Mutating an antibody Fv against UPF0235 protein N825_01235

The target is UPF0235 protein N825_01235 from Rhodospirillales: MTPFKPAAGGITVAIRLTPKASRNAVGGIAAGLDAAGQPQAALKVMVTAVPEAGRANEALVKLLAKEWKVAKSSITLVAGATDRNKVLHVAGDTADLMARLNSPAPSPPIQNDPSGRSES

The starting Fv, with VH and VL each numbered sequentially: VH: QITLKESGPTLVKPTQTLTLTCTFSGFSLSAGSVLASWIRQPPGKALEWLASIFHAERKYNNPSLKSRLTVTKDTSKNQVVLTMTNMDPVDTATYYCARSLFGWSGTDALDIWGQGTLVTVSS VL: DIQMTQSPSSLSTSVGDRVTITCRASQDILSLLAWYQQKPGKAPKLLIYAADKLESGVASRFSGSGSGTDFTFTISSLQPEDVATYFCQQYVNFSWTFGQGTKLEIK

Predicted starting complex, target first:
Amino acid sequence: MTPFKPAAGGITVAIRLTPKASRNAVGGIAAGLDAAGQPQAALKVMVTAVPEAGRANEALVKLLAKEWKVAKSSITLVAGATDRNKVLHVAGDTADLMARLNSPAPSPPIQNDPSGRSES
Amino acid sequence: QITLKESGPTLVKPTQTLTLTCTFSGFSLSAGSVLASWIRQPPGKALEWLASIFHAERKYNNPSLKSRLTVTKDTSKNQVVLTMTNMDPVDTATYYCARSLFGWSGTDALDIWGQGTLVTVSS
Amino acid sequence: DIQMTQSPSSLSTSVGDRVTITCRASQDILSLLAWYQQKPGKAPKLLIYAADKLESGVASRFSGSGSGTDFTFTISSLQPEDVATYFCQQYVNFSWTFGQGTKLEIK
């Protein structure tokens, strides 16, 4: 189960935000429920910002824009403005974003891997 | 009850600039989950997407018309405005505004459309 | 640009018949495809989103299937009120594109 889903003009990402944390960090994946009570994985994110006046939401967007190397304007909060459980929309090529964001950190140089496949 | 209504001129001359306004009722454009879109349909032809807007920094224009299109959003008036420059008879079409709703209960697709307004471009 | 090719362009059949309309994308659109119904002089109405999900308030005789490049829209038992033009639409990228439509009539 993944917090990342294909969506119109990009993807959506389910987020579990912890404000007032000791550091800004992107964590692992948590199990949870959406607003309709259905199973929904969420990406855990910690920000040091307080949860007031939209500061935690701004810090969330700033942190993820840096982590994902996308413009802040590409990320829009589409649900959960006042809730720890949030949904973000990330604009871009849907398949490209799914491949980049729903995968482990790309530490090695890109090359023809042992599977013999190169995909776009 | 959520409704969208297009308003503006129904007849323009070639080279003029078209300005259309879409007014949302029963739903606030200040909600972050809403994408507003403009789509047109020439008589008897396929629908063509023109532009979409989340907010001032997240706008999208059809690349084939990009330099001609401006889309803006005024949340205080609950309106989205399309401006299209250098109108030509081939731009005669019914112009629709529509919305997409994202988030937990949204479909992402164009789930609510205005009734449309026919714009005729002729000299 | 993602080309959406719809087939057939028109179809005439009888009340109670099963109707099948296909839509083919020129490249992979995952499952981000919608189906709309448009009656003369009216705005399109969303019937199906995400290839196979029924919009709220839409009759259960309408259904969709497919993923990737090949998609199918089905009316299980045609009713008189289903006379309309049907369009598919991809919404995977913001150069959103529509099929040319299928005009459905009753014999």

All structures and binding effects described here are predicted by computer, and none has been measured.

1. What does VH E57D/VL L30S do to the starting template? Predicted binding is about the same, so neither mutation is kept. In CDR-H2, either acidic residue only grazes target S73. In CDR-L1, serine gives up most of leucine's contact with target P6, and VL V92 loses a backbone hydrogen bond to target G9, apparently at little net cost.

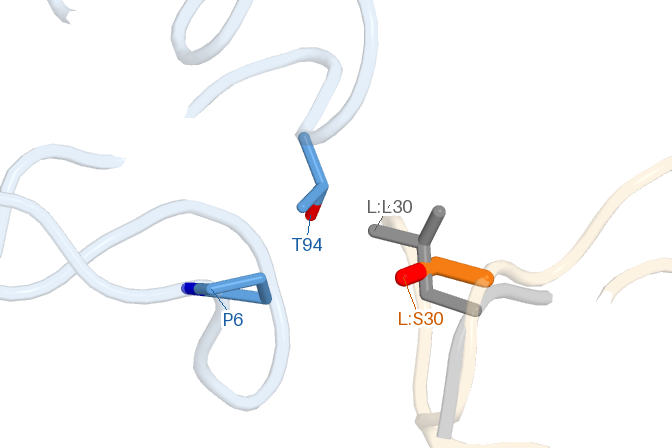
VL L30S beside target P6 and T94, with the old side chain gray, the new one orange and target residues blue. The close-ups each come from a single predicted structure, whose polar contacts are dashed; the description keeps to bonds found in a majority of the models.

2. Does it matter which basic residue CDR-H2 carries, as in VH R58K? Lysine is predicted to strengthen binding greatly, and this becomes the template. Arginine touches target S73, S74 and A91 and hydrogen-bonds to T76, H89 and the S74 backbone. Lysine keeps S73 and bonds instead to the backbone of target I75, in a strand. VH Y60 now reaches target A91, and VL F94 meets H89 and A91, although VH S33 loses its packing and VL V92 its hydrogen bonds. The smaller charged tip may let these aromatic rings settle closer.

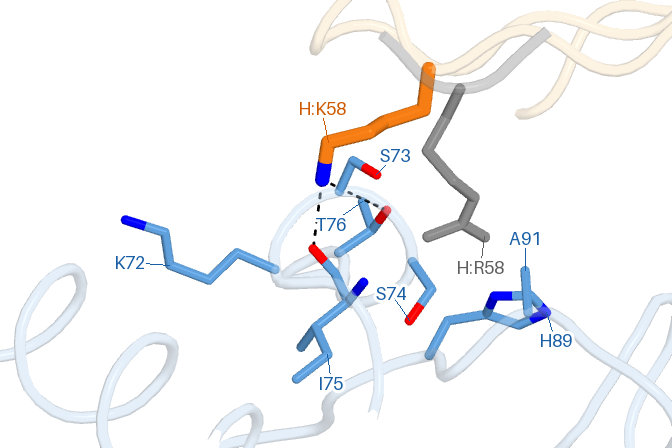
VH R58K with target S73, S74, I75, T76, H89 and A91.

3. What about adding charges to both CDR3 loops with VH G106D/VL N93K? The variant scores far below the template. VH G106 has no stable target contact, while VL N93 lies against target D93 and hydrogen-bonds with T94. The variant cannot be placed reliably, so the contacts do not reveal the cause.

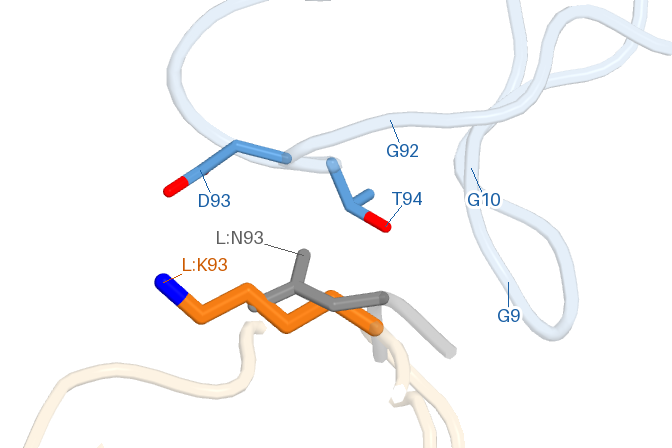
VL N93K overlaid on the template's pose, near target G92, D93 and T94.

4. How do the tyrosines of VH K58Y/F102Y fare? They are predicted to impair binding severely, leaving the pose uncertain. One replaces the lysine that bonds to target I75. The other adds a hydroxyl to a CDR-H3 ring nestled among target A8, V78 and H89. Either could be responsible.

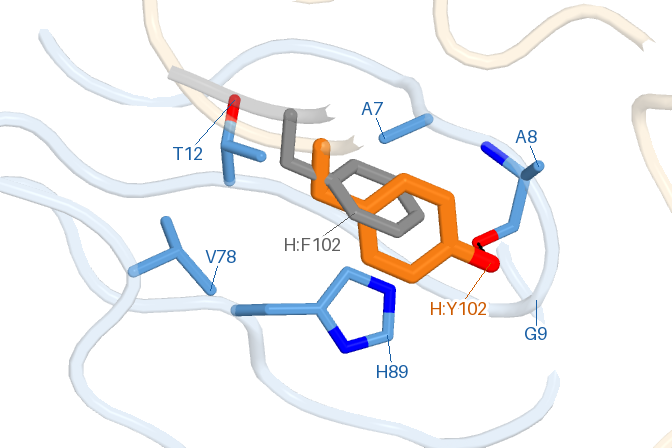
VH F102Y with target A8, V78 and H89.

5. What happens when VL L32Q makes CDR-L1 more polar? The mutation is computed to be strongly unfavorable. Leucine rests against target P6, A7 and T94, whereas glutamine yields no dependable pose. This largely nonpolar patch probably offers an amide little in return for shedding its water.

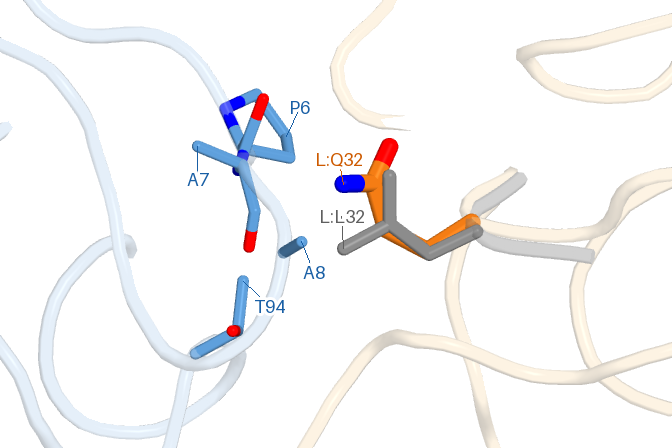
VL L32Q with target P6, A7, A8 and T94.

6. And if VH Y60I trades a ring for a branched side chain? The Fv is predicted to bind much more weakly. This CDR-H2 tyrosine leans on target A91. The shorter isoleucine may not span the gap, though its placement is too uncertain to tell.

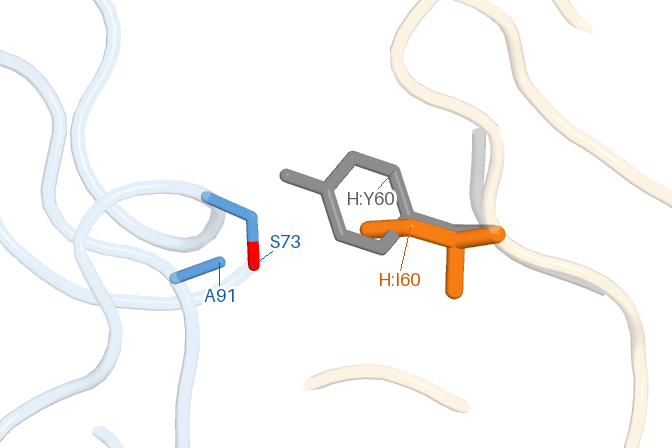
VH Y60I overlaid on the template's pose, near target S73 and A91.

7. What follows from VL L32I/N93Y? The pair is predicted to weaken binding sharply. Isoleucine keeps target P6 but loses A7 and T94. Tyrosine touches target D93 and T94, replacing asparagine's hydrogen bonding to T94 with a bond to the A95 backbone. VH S33 and VL V92 recover contacts, but VH F54 leaves target V78, VH Y60 leaves A91, and VH D108 loses its bond to the A8 backbone. This suggests a shift across the interface.

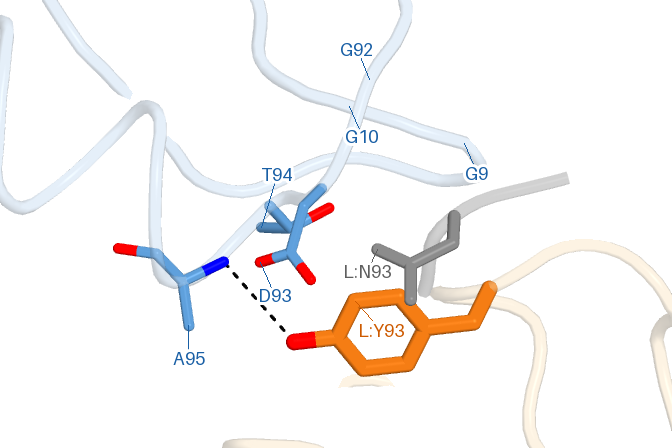
VL N93Y with target D93, T94 and A95.

8. How does VH F54Y/VL N93P compare? It scores far below the template, with no trustworthy pose. VH F54 covers target strand residues T76, V78 and H89, where an extra hydroxyl may fit poorly. Proline removes asparagine's hydrogen-bond donors and constrains CDR-L3. This step cannot separate the two effects.

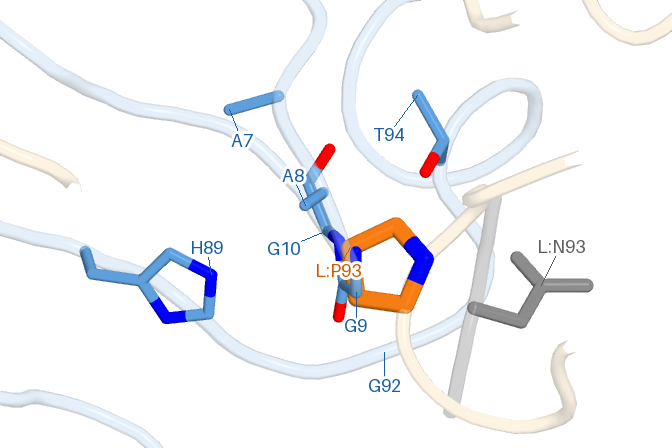
VL N93P overlaid on the template's pose, near target G9, G92 and T94.

9. What does a smaller aromatic do in VL W96F? It is predicted to impair binding greatly. The CDR-L3 tryptophan reaches target A8, while phenylalanine makes no lasting contact. VH S33, VH H55 and VL V92 gain interactions, but VH K58 loses its bond to target I75, and VH Y60 and W104 part from target A91 and Q40, respectively. The larger ring may help seat both chains.

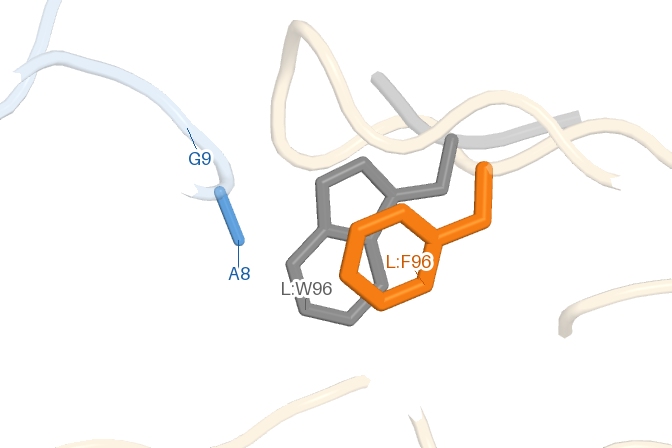
VL W96F with target A8 and G9.

10. What if VH F54S puts a small polar residue in CDR-H2? The change is computed to be highly unfavorable. No reliable pose emerges, but serine is presumably too small to replace phenylalanine's broad contact with target T76, V78 and H89.

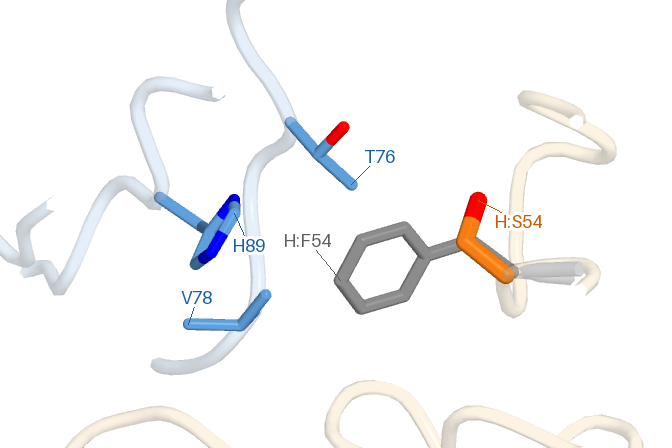
VH F54S overlaid on the template's pose, near target T76, V78 and H89.

11. How do the CDR1 loops respond to VH G32D/VL L30M? The variant is predicted to bind more tightly and becomes the template. Glycine only brushes target L77 and V78, whereas aspartate rests against V78. Methionine keeps leucine's contacts with target P6 and T94 and extends to A95, plausibly because it is longer and more flexible. Either mutation, or both, could supply the gain.

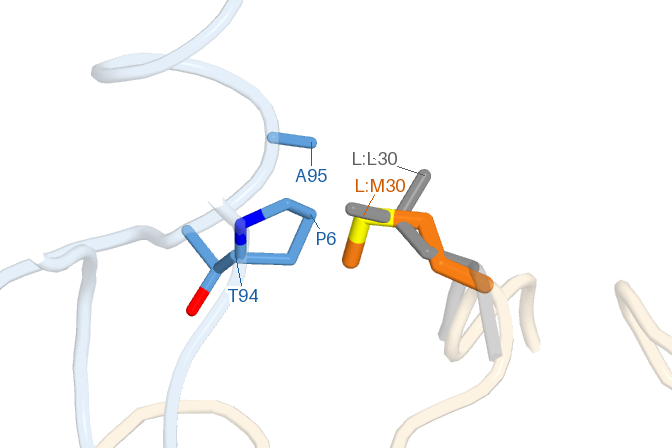
VL L30M with target P6, T94 and A95.

12. What comes of VH W104Y/VL N93Q? Binding is predicted to weaken greatly, and the pose is unresolved. The CDR-H3 tryptophan spreads over target A14, D34, Q40, N85, K86 and V87, a surface tyrosine may be too small to cover. Glutamine's extra length could also disturb the hydrogen bond from VL N93 to the target T94 backbone.

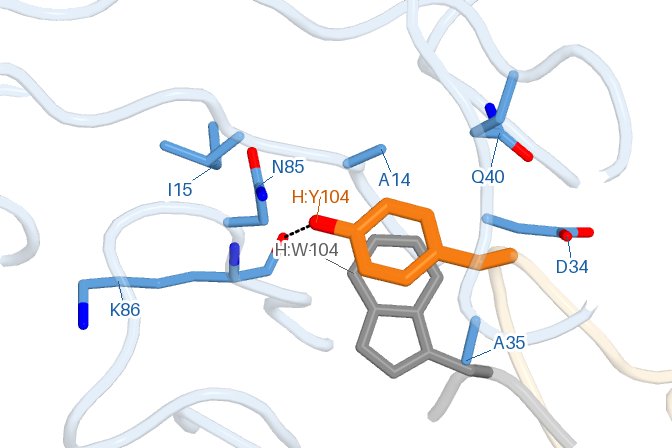
VH W104Y with target A14, D34, Q40, N85 and K86.

13. Where does VH F54H/VL N93L land? It scores far below the template. Histidine offers a smaller, more polar ring to target T76, V78 and H89, and leucine lacks the amide that bonds to the target T94 backbone. Without a credible pose, both explanations remain tentative.

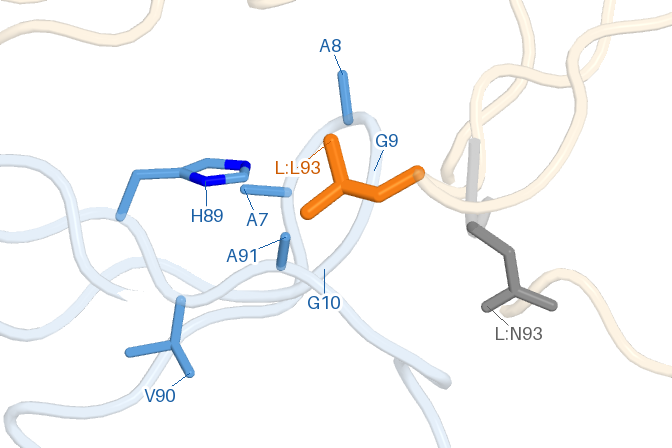
VL N93L overlaid on the template's pose, near target G9, H89 and A91.

14. What is the effect of the aliphatic pair VH D32L/VL F94I? It is computed to be strongly unfavorable. Leucine keeps target V78 and adds L77 and A81, while VH H55, VH K58 and VL V92 also gain interactions. However, VL F94 lies against target G9, H89 and A91, and isoleucine merely skims G9. Losing that ring may outweigh the gains, though neither mutation is tested alone.

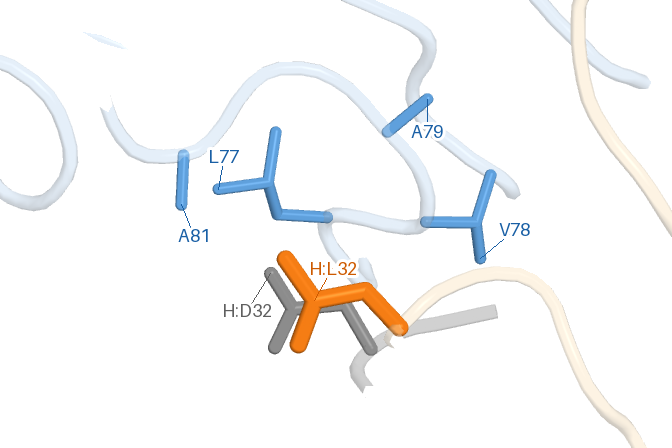
VH D32L with target L77, V78, A79 and A81.

15. What if VH S33G/A56D removes one side chain and enlarges another? The pair is predicted to improve binding and joins the template. Serine hardly reaches target V78, but glycine forms a backbone-to-backbone hydrogen bond with it. Aspartate makes fuller contact with target T76 than alanine does. VH H55 also bonds to the target L77 backbone and touches V78, and VH K58 settles against target I75. Together, the mutations seem to bring CDR-H1 and CDR-H2 closer to this strand.

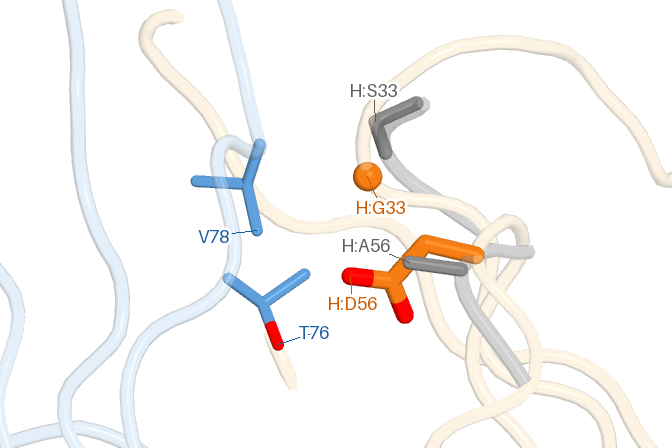
VH S33G/A56D with target T76 and V78.

16. Does adding a methyl group through VH G103A matter? Predicted binding is essentially unchanged, and the template keeps glycine. This CDR-H3 residue only grazes target V78 and A79, and alanine has no persistent contact, so there seems to be little to lose.

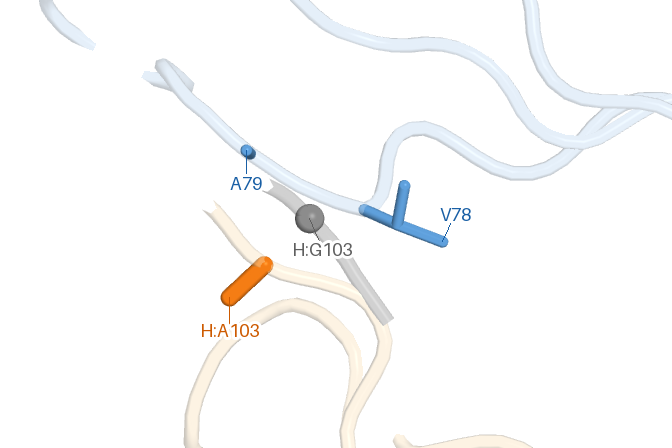
VH G103A with target V78 and A79.

17. How does a flexible side chain do in VH Y60M? It is predicted to weaken binding, so tyrosine stays. Methionine scarcely meets target A91, and VH D56 loses its contact with target T76. Alongside step 6, this suggests that hydrophobicity alone does not replace tyrosine's shape.

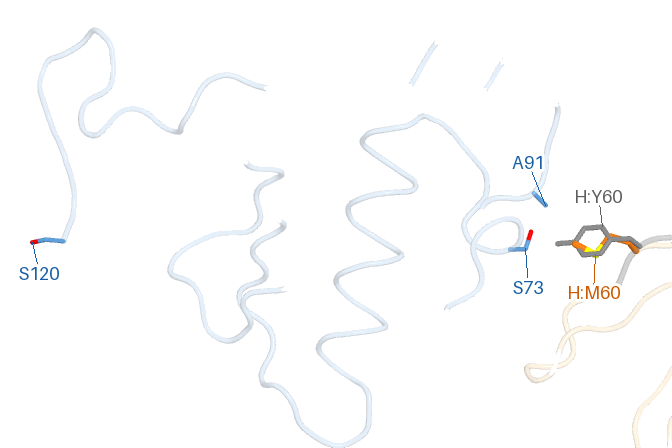
VH Y60M with target S73, A91 and S120.

The best design carries VH G32D/S33G/A56D/R58K and VL L30M, from steps 2, 11 and 15. It is predicted to bind far more tightly than the starting Fv, and its interface is modelled with confidence.

Its sequence is: VH: QITLKESGPTLVKPTQTLTLTCTFSGFSLSADGVLASWIRQPPGKALEWLASIFHDEKKYNNPSLKSRLTVTKDTSKNQVVLTMTNMDPVDTATYYCARSLFGWSGTDALDIWGQGTLVTVSS VL: DIQMTQSPSSLSTSVGDRVTITCRASQDIMSLLAWYQQKPGKAPKLLIYAADKLESGVASRFSGSGSGTDFTFTISSLQPEDVATYFCQQYVNFSWTFGQGTKLEIK

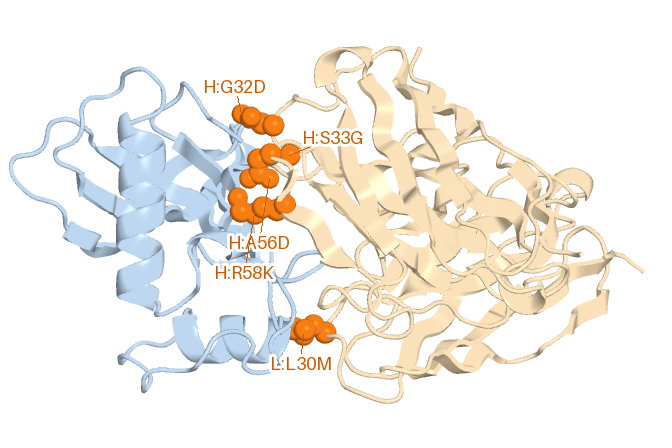
The final complex, with the target pale blue, the binder pale orange and side chains that differ from the start as orange spheres.

What does this target want from a binder? The predictions favor a close fit along the target strand from I75 to V78, with hydrogen bonds to its backbone from VH K58, H55 and G33. Lysine at VH 58 is the only gain traced to a single mutation. VH G33 with D56, and VH D32 with VL M30, are supported as pairs.

They also favor aromatic side chains over the target's strands and neighboring loops: VH F54 and F102 around target H89, VH Y60 and VL F94 at target A91, VL W96 at target A8, and VH W104 across target D34 and N85 to V87. Around target P6 and T94, they favor nonpolar VL M30 and L32, with VL N93 supplying hydrogen bonds.

The clearest things to avoid, by these predictions, are shrinking or removing the rings at VH 54, VH 60 and VL 96, and putting a polar residue such as glutamine at VL 32. Replacing VH F102, VH W104, VL N93 or VL F94 also looks risky, although that evidence comes only from paired mutations.